How can a small protein hold on to a surface that mixes charged and greasy side chains? On this bacterial SufE family protein, the site is helical, with glutamates, an aspartate and an arginine lying among tyrosines and a methionine. Polar groups give up water when they are covered, and a binder must repay that cost.

Target sequence: MTTEISLQDKIEQCPPALQAIIEEFREASPRDRMEYLLEYAMSLPPLPERYVAQRDSMEQVHECQTPVFLATEVNGDSVHFYLDIPPESPTVRGYAAILMEGLNGARPEEVLATPEDVYMLLGLHEVITPQRVRGLHALLVYMKRQVKKYL

Starting minibinder, 91 residues: VNEALKELLRGAFLRQLEEAYENLGRTQEELDRAIGSLARMKNRVVAVFGDKFGGEQFRERLDEAAAEKDPEEKRRLLREAIRRFAARLAQ

Backbone model:
Amino acid sequence: MTTEISLQDKIEQCPPALQAIIEEFREASPRDRMEYLLEYAMSLPPLPERYVAQRDSMEQVHECQTPVFLATEVNGDSVHFYLDIPPESPTVRGYAAILMEGLNGARPEEVLATPEDVYMLLGLHEVITPQRVRGLHALLVYMKRQVKKYL
Amino acid sequence: VNEALKELLRGAFLRQLEEAYENLGRTQEELDRAIGSLARMKNRVVAVFGDKFGGEQFRERLDEAAAEKDPEEKRRLLREAIRRFAARLAQ
């Protein structure tokens, strides 16, 4: 019999910072979750100057319906992601900001162990379209691929 | 800049601070979780509004509460920090 990974087991596979954000979303009402997502969307950091000047060095996440660009840096044992996402795309911006806050500073193996369906752990899958789900899922898949290049 | 969205978020932050004040736990684990949540909220407030509402002072008060080993005193410090930050955000 194949053992299914429980929701709690998936949460525990995330880095501690991401686990804390997930638990906060899961304890919140549906309205508060949407407000949190908008707060995170407004908090997405701007690109550092090195990527503004060299945007062609960033990888486009093609599954997203808007232009989403991703760069990854690994310094020692610490991963850092950088995202360029249009301000008119608040769902993707909010999710990306959550992933950045939850994953930045983590070890490569912690990022790779993170379930690719974090948006489901946050409870976002119930309020977004299937097309948007495809883009959110792809974001962490791309993040993991970029991290693997450093290994 | 979307000023209407910023005003809506200011209200949401105030509501979140009031809920944190009213529902603050009493154990060391509960208080440390609350400090973490409030620090993340402070970062979002600063991202939206800059340092307009005293985010650095709030961070310092959270650090003071985090260092306190007596849960009752930690809770008192944290409730005071929340109250002061909410008052600044409400102006």
């Amino acid at each position: 019999m194949t053992t299914e990974i429980s929701l709690q087991d998936k949460i525990e596979q995330c880095p501690p910072a991401l686990q804390a954000i997930i638990e906060e979303f899961r304890e919140a009402s549906p309205r508060d979750r949407m407000e949190y997502l908008l707060e995170y969307a407004m908090s997405l950091p701007p690109l550092p100057e090195r990527y503004v000047a060299q945007r062609d060095s960033m990888e486009q996440v093609h599954e997203c319906q808007t232009p989403v660009f991703l760069a990854t840096e690994v310094n020692g044992d610490s991963v850092h992601f950088y995202l360029d996402i249009p301000p008119e795309s608040p769902t993707v911006r909010g999710y990306a900001a959550i992933l950045m806050e939850g994953l930045n500073g983590a070890r490569p193996e912690e990022v790779l162990a993170t379930p690719e369906d974090v948006y489901m752990l946050l409870g976002l899958h119930e309020v977004i379209t299937p097309q948007r789900v495809r883009g959110l899922h792809a974001l962490l898949v791309y993040m993991k691929r970029q991290v693997k290049k450093y290994l | 800049v979307n000023e209407a969205l910023k005003e809506l978020l200011r209200g949401a932050f105030l509501r979140q601070l009031e809920e944190a004040y009213e529902n603050l736990g009493r154990t060391q684990e509960e208080l440390d979780r609350a400090i973490g949540s409030l620090a993340r909220m402070k970062n979002r407030v600063v991202a939206v509004f800059g340092d307009k509402f005293g985010g650095e002072q709030f961070r310092e008060r959270l650090d003071e509460a985090a260092a306190e080993k007596d849960p009752e005193e930690k809770r008192r410090l944290l409730r005071e920090a929340i109250r002061r930050f909410a008052a600044r955000l409400a102006q």

Every structure and binding outcome here is computed, and none is measured. Each candidate makes one substitution in the parent sequence, the best binder so far, and is compared with it. Only helpful substitutions are carried forward.

## Candidate 1: L9E

L9E, in the binder's first helix, is predicted to be harmful. The leucine rests against target E39 and M42, whereas the glutamate variant has no reliably modelled placement. A carboxylate here probably sacrifices nonpolar contact with the methionine while bringing negative charge close to E39.

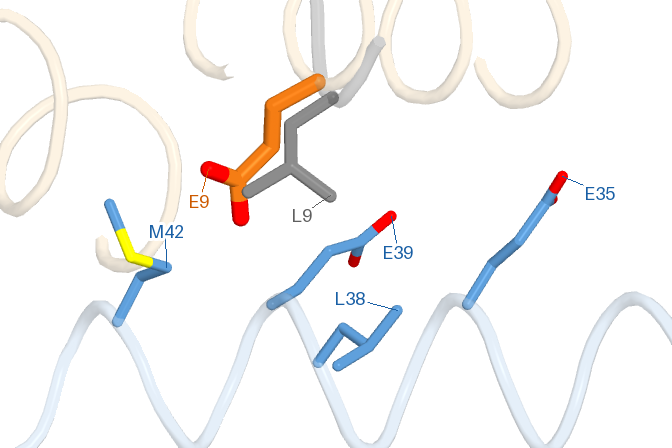
L9E overlaid on the parent's pose, with the old side chain gray, the new one orange and target E35, L38, E39 and M42 blue. These views use one predicted model apiece and draw its polar contacts as dashes; only those that persist from model to model count as bonds in the text.

## Candidate 2: Q16R

The first-helix substitution Q16R is predicted to be helpful. Glutamine touches target Y36 and hydrogen-bonds to E39. Arginine keeps the tyrosine contact and forms salt bridges with E35 and E39, suggesting that a long, positive side chain suits this acidic patch. Q16R enters the parent sequence.

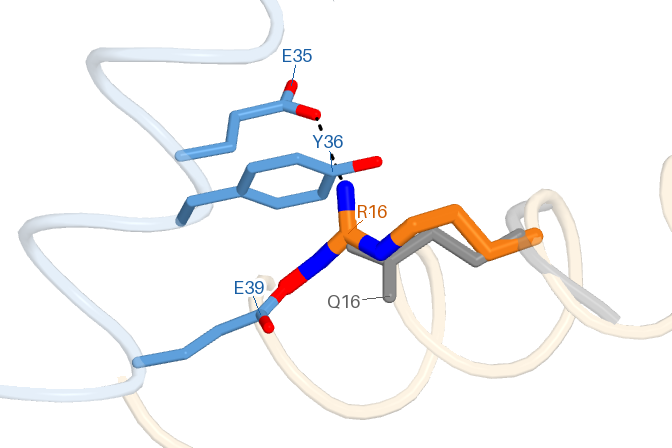
Q16R beside target E35, Y36 and E39.

## Candidate 3: L5F

Near the start of the first helix, L5F is predicted to be harmful. Leucine lies against target M42, and with phenylalanine the binding arrangement becomes uncertain. Both side chains are hydrophobic, so the difficulty may be the ring's size or rigid shape.

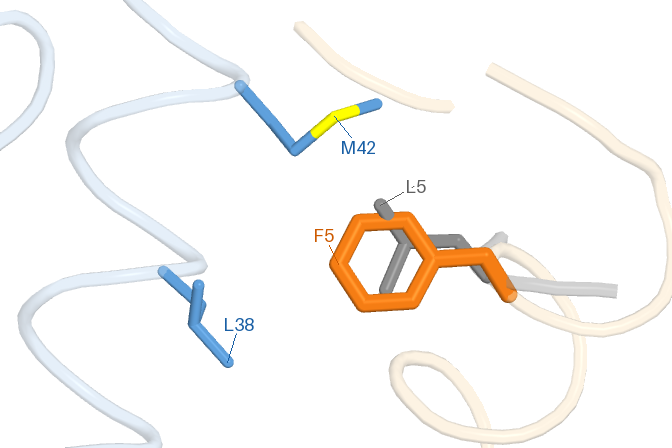
L5F with target L38 and M42.

## Candidate 4: R15F

R15F, also in the first helix, is predicted to be very harmful. In the parent sequence, this arginine forms salt bridges with target D32 and E35, despite sitting near the positive R31. The variant cannot be placed with confidence. Losing the attraction to the acids plausibly outweighs any relief from repulsion.

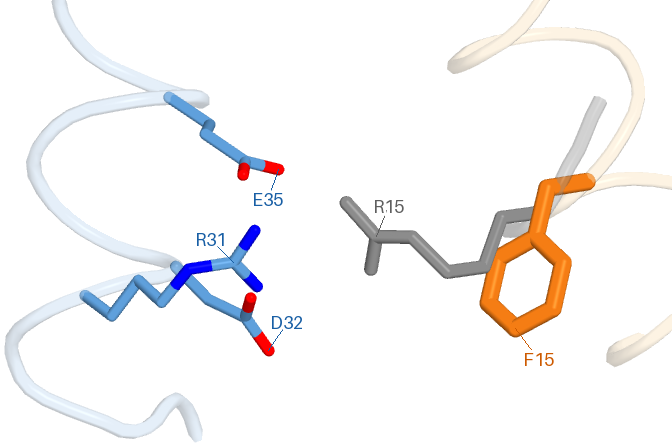
R15F near target R31, D32 and E35.

## Candidate 5: R16S

The prediction for R16S is strongly harmful. Arginine pairs with target E35 and E39 and leans on Y36, but no dependable complex emerges with serine. Although polar, serine is uncharged and probably too short to reach the same partners.

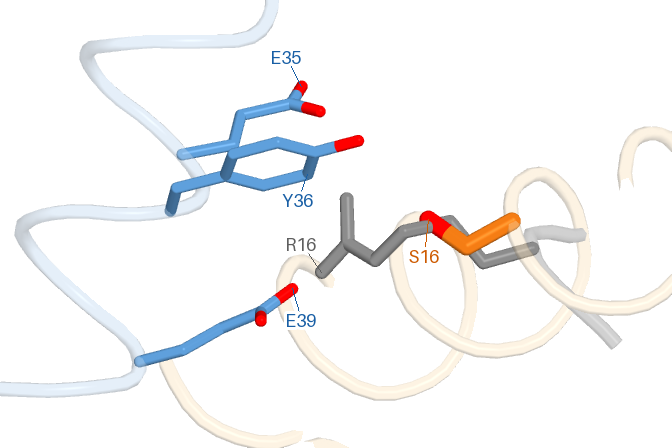
R16S with target E35, Y36 and E39.

## Candidate 6: S37R

In the binder's second helix, S37R is predicted to be helpful. Serine's hydrogen bond to target E24 gives way to a packing contact with the same residue. Extra positive charge may suit the acidic surroundings, but no salt bridge appears here, and the contacts alone do not explain the gain. The parent sequence now carries Q16R/S37R.

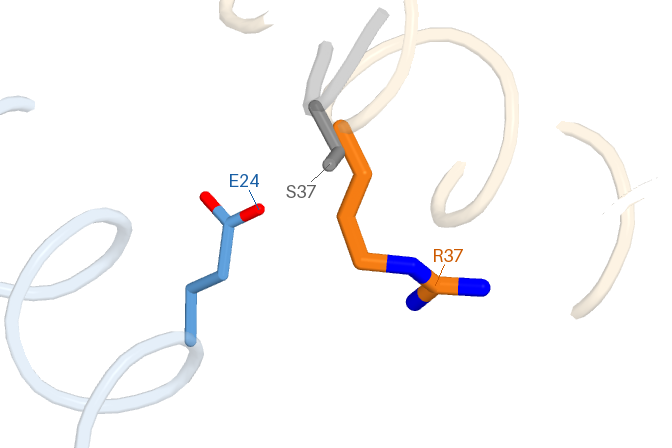
S37R next to target E24.

## Candidate 7: R40V

R40V, a turn further along the second helix, is predicted to be very harmful. The arginine touches target A20 and makes a salt bridge with E24. Valine leaves the binder's placement unresolved, presumably because it offers neither the reach nor the charge for that pairing.

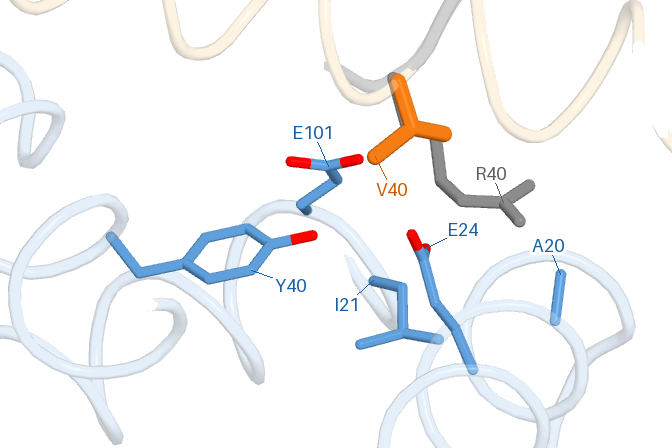
R40V overlaid on the parent's pose, with target A20, I21, E24, Y40 and E101.

## Candidate 8: A47P

A harmful effect is predicted for A47P in the second helix. Proline touches target S43 just as alanine does, but contacts disappear elsewhere: binder K6 leaves target M42, binder L9 leaves E39, and binder R15 loses its salt bridge to D32. Proline lacks the backbone hydrogen-bond donor that a helix uses, so a local distortion may shift the wider interface.

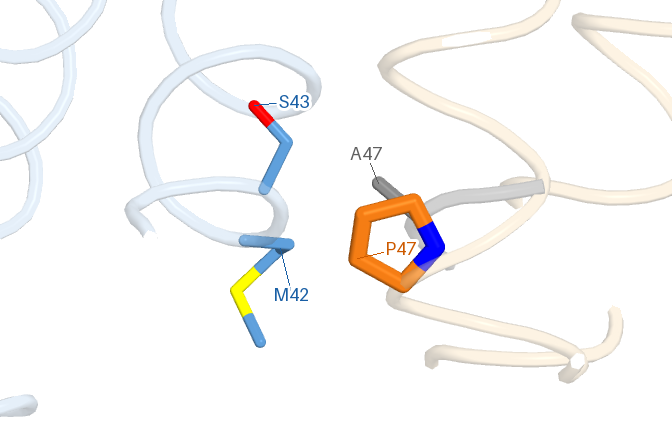
A47P beside target M42 and S43.

## Candidate 9: V48Q

V48Q, in the second helix, is predicted to be harmful. Valine makes nonpolar contact with target M42, while glutamine hydrogen-bonds to that residue's backbone. A new hydrogen bond need not be a gain: this one may fail to repay the lost packing and the cost of taking an amide out of water.

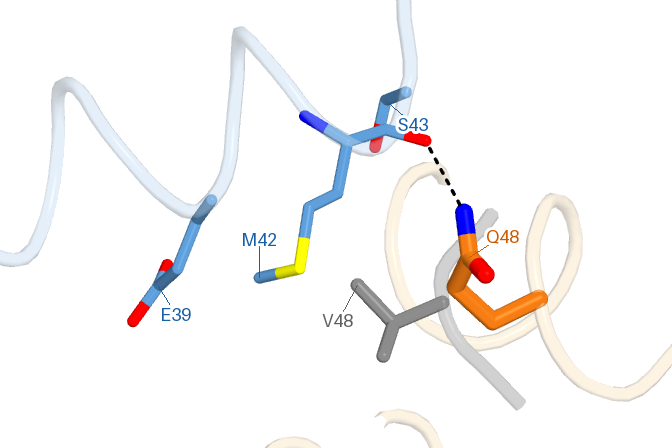
V48Q with target E39, M42 and S43.

## Candidate 10: R44Y

The second-helix substitution R44Y is predicted to be severely harmful. Arginine lies against target E39 and Y40, forming a salt bridge to the former and a hydrogen bond to the latter. Tyrosine yields no trustworthy model of the complex. Its neutral, rigid ring probably cannot reproduce this combination of interactions.

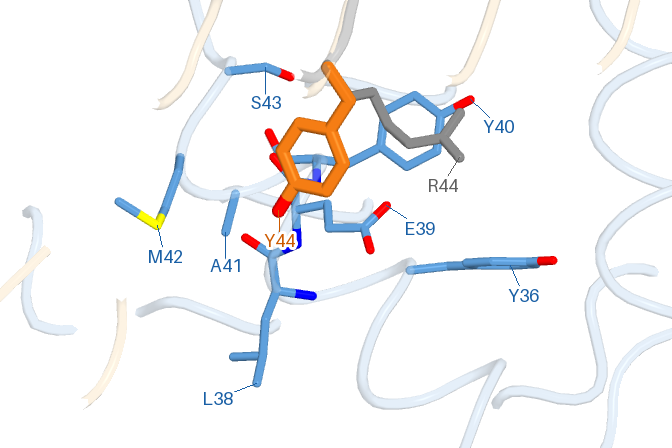
R44Y overlaid on the parent's pose, with target residues including Y36, E39, Y40 and S43.

## Candidate 11: R15A

Trimming the side chain with R15A is predicted to be harmful. Alanine makes no lasting contact with the target, so the salt bridges to D32 and E35 vanish along with the like-charge approach to R31. Binder K6 and L9 also lose touch with target M42 and E39, respectively. The arginine again seems worth its unfavorable neighbor.

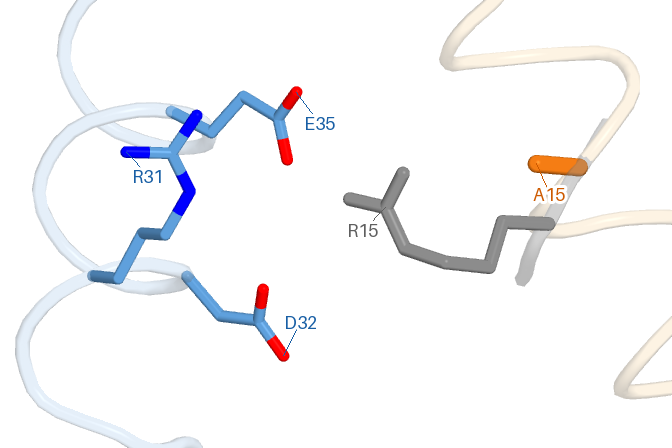
R15A near target R31, D32 and E35.

## Candidate 12: R44N

R44N is predicted to be very harmful. Where arginine engages target E39 and Y40, asparagine leaves no convincing bound arrangement. It can form hydrogen bonds, but it is short and neutral. Together with the tyrosine result, this suggests that hydrogen-bonding ability alone is insufficient here.

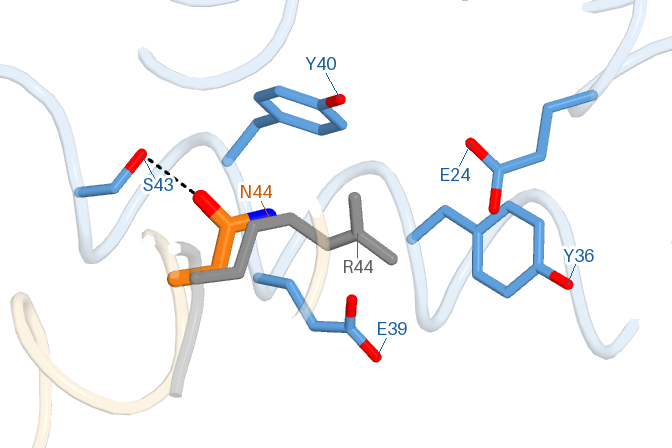
R44N among target E24, Y36, E39, Y40 and S43.

## Candidate 13: R16W

For R16W, the predicted effect is strongly harmful. Tryptophan could in principle lie against target Y36, but it cannot replace arginine's salt bridges to E35 and E39, and the complex becomes uncertain. Small serine and large tryptophan both fare badly, pointing to charge and flexible reach as the likely needs.

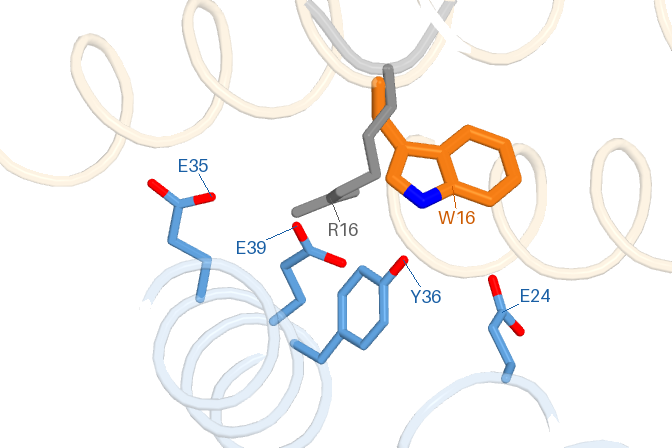
R16W overlaid on the parent's pose, with target E24, E35, Y36 and E39.

## Candidate 14: A47I

A47I is predicted to be very harmful. Alanine's methyl group sits against target S43, and with isoleucine the binder finds no well-defined position. There may simply be too little room for a larger, branched side chain.

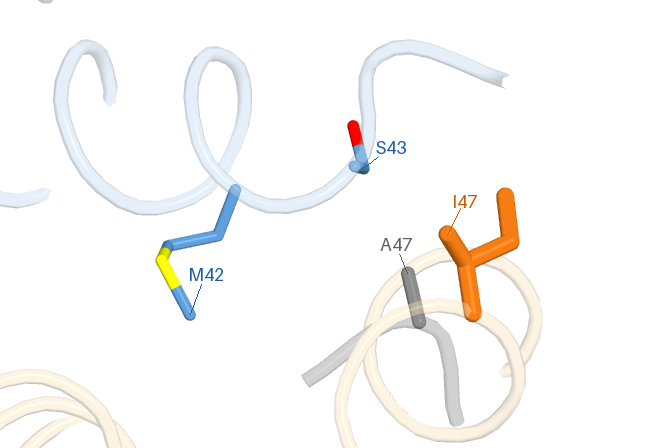
A47I with target M42 and S43.

## Candidate 15: K6Q

In the first helix, K6Q is predicted to be harmless, leaving the design about level with its parent. Lysine touches target M42, whereas glutamine has no persistent partner on the target. That contact therefore seems dispensable. The parent sequence retains K6.

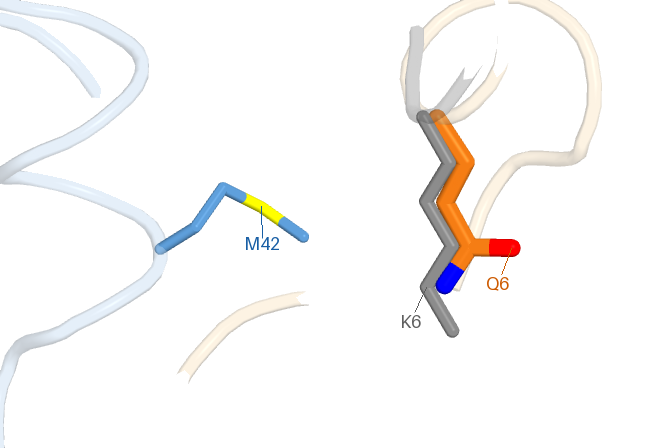
K6Q beside target M42.

## Candidate 16: R37T

The prediction for R37T is harmless, with essentially no change. Threonine touches target E24 as arginine does, and binder R44 gains a salt bridge to E24. That pairing may compensate for the removed charge, or position 37 may not depend on charge at all. R37 stays in the parent sequence.

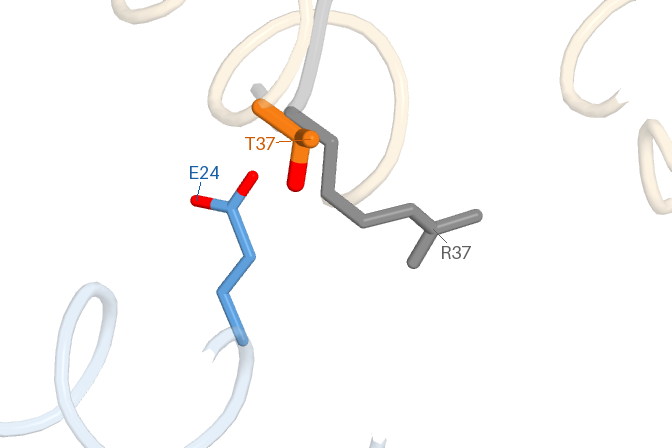
R37T next to target E24.

## Candidate 17: V48I

V48I is predicted to be very helpful. Isoleucine preserves valine's contact with target M42 and also reaches E39. Its extra carbon probably fills space beside the methionine and the glutamate's hydrocarbon stem, without the polar burden that glutamine brings. V48I joins the parent sequence.

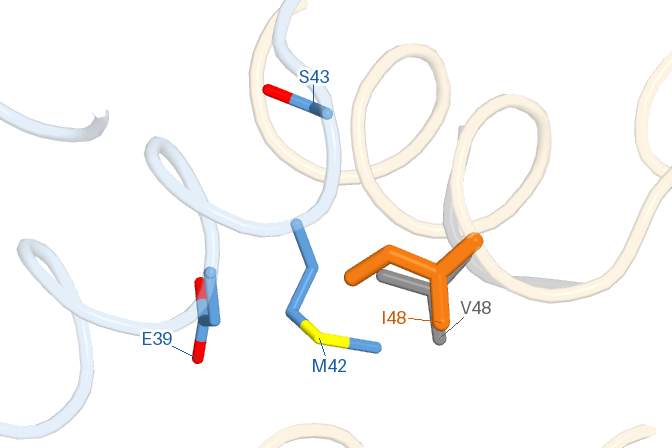
V48I with target E39, M42 and S43.

## Candidate 18: R15I

R15I is predicted to be harmful. In this parent, arginine pairs with target E35 and remains near R31, while isoleucine holds no stable contact. Binder L5 gains contact with target L38, and binder E19 is no longer close to the like-charged D32, but binder L9 and I48 both lose target E39. The gains apparently cannot offset the missing salt bridge and packing, and R15 stays.

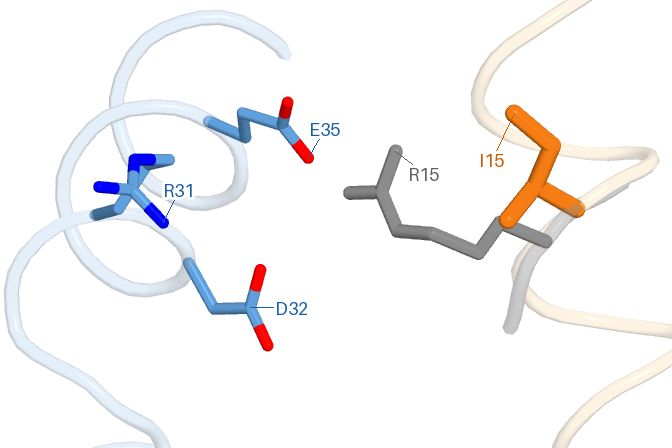
R15I near target R31, D32 and E35.

## What this target wants from a binder

The best design overall is candidate 17, which carries Q16R/S37R/V48I. It is predicted to be far better than the start, with a confidently modelled interface.

Final sequence: VNEALKELLRGAFLRRLEEAYENLGRTQEELDRAIGRLARMKNRVVAIFGDKFGGEQFRERLDEAAAEKDPEEKRRLLREAIRRFAARLAQ

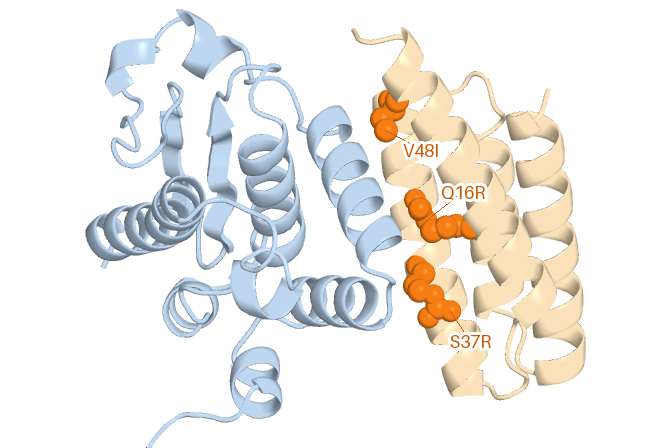
The final complex, with the target pale blue, the binder pale orange and the Q16R/S37R/V48I side chains as orange spheres.

The predictions favor long, positive side chains facing the target's acids. Binder R15 pairs with target E35, R16 with E35 and E39, R40 with E24, and R44 with E39. Binder R16 and R44 also lie against target Y36 and Y40, respectively. Every neutral replacement tried for these arginines is predicted to be harmful, and the aromatic ones strongly so.

Around target M42, the predictions favor aliphatic side chains that fit closely: leucine at binder positions 5 and 9, and isoleucine at 48. Opposite target S43, they favor a small alanine at binder position 47. There is more freedom at position 6, where lysine and glutamine fare alike, and at 37, where arginine and threonine do.

Beyond removing the salt-bridging arginines, the predictions argue against a ring at binder position 5, an acid at 9, a polar amide at 48, and proline or branched bulk at 47.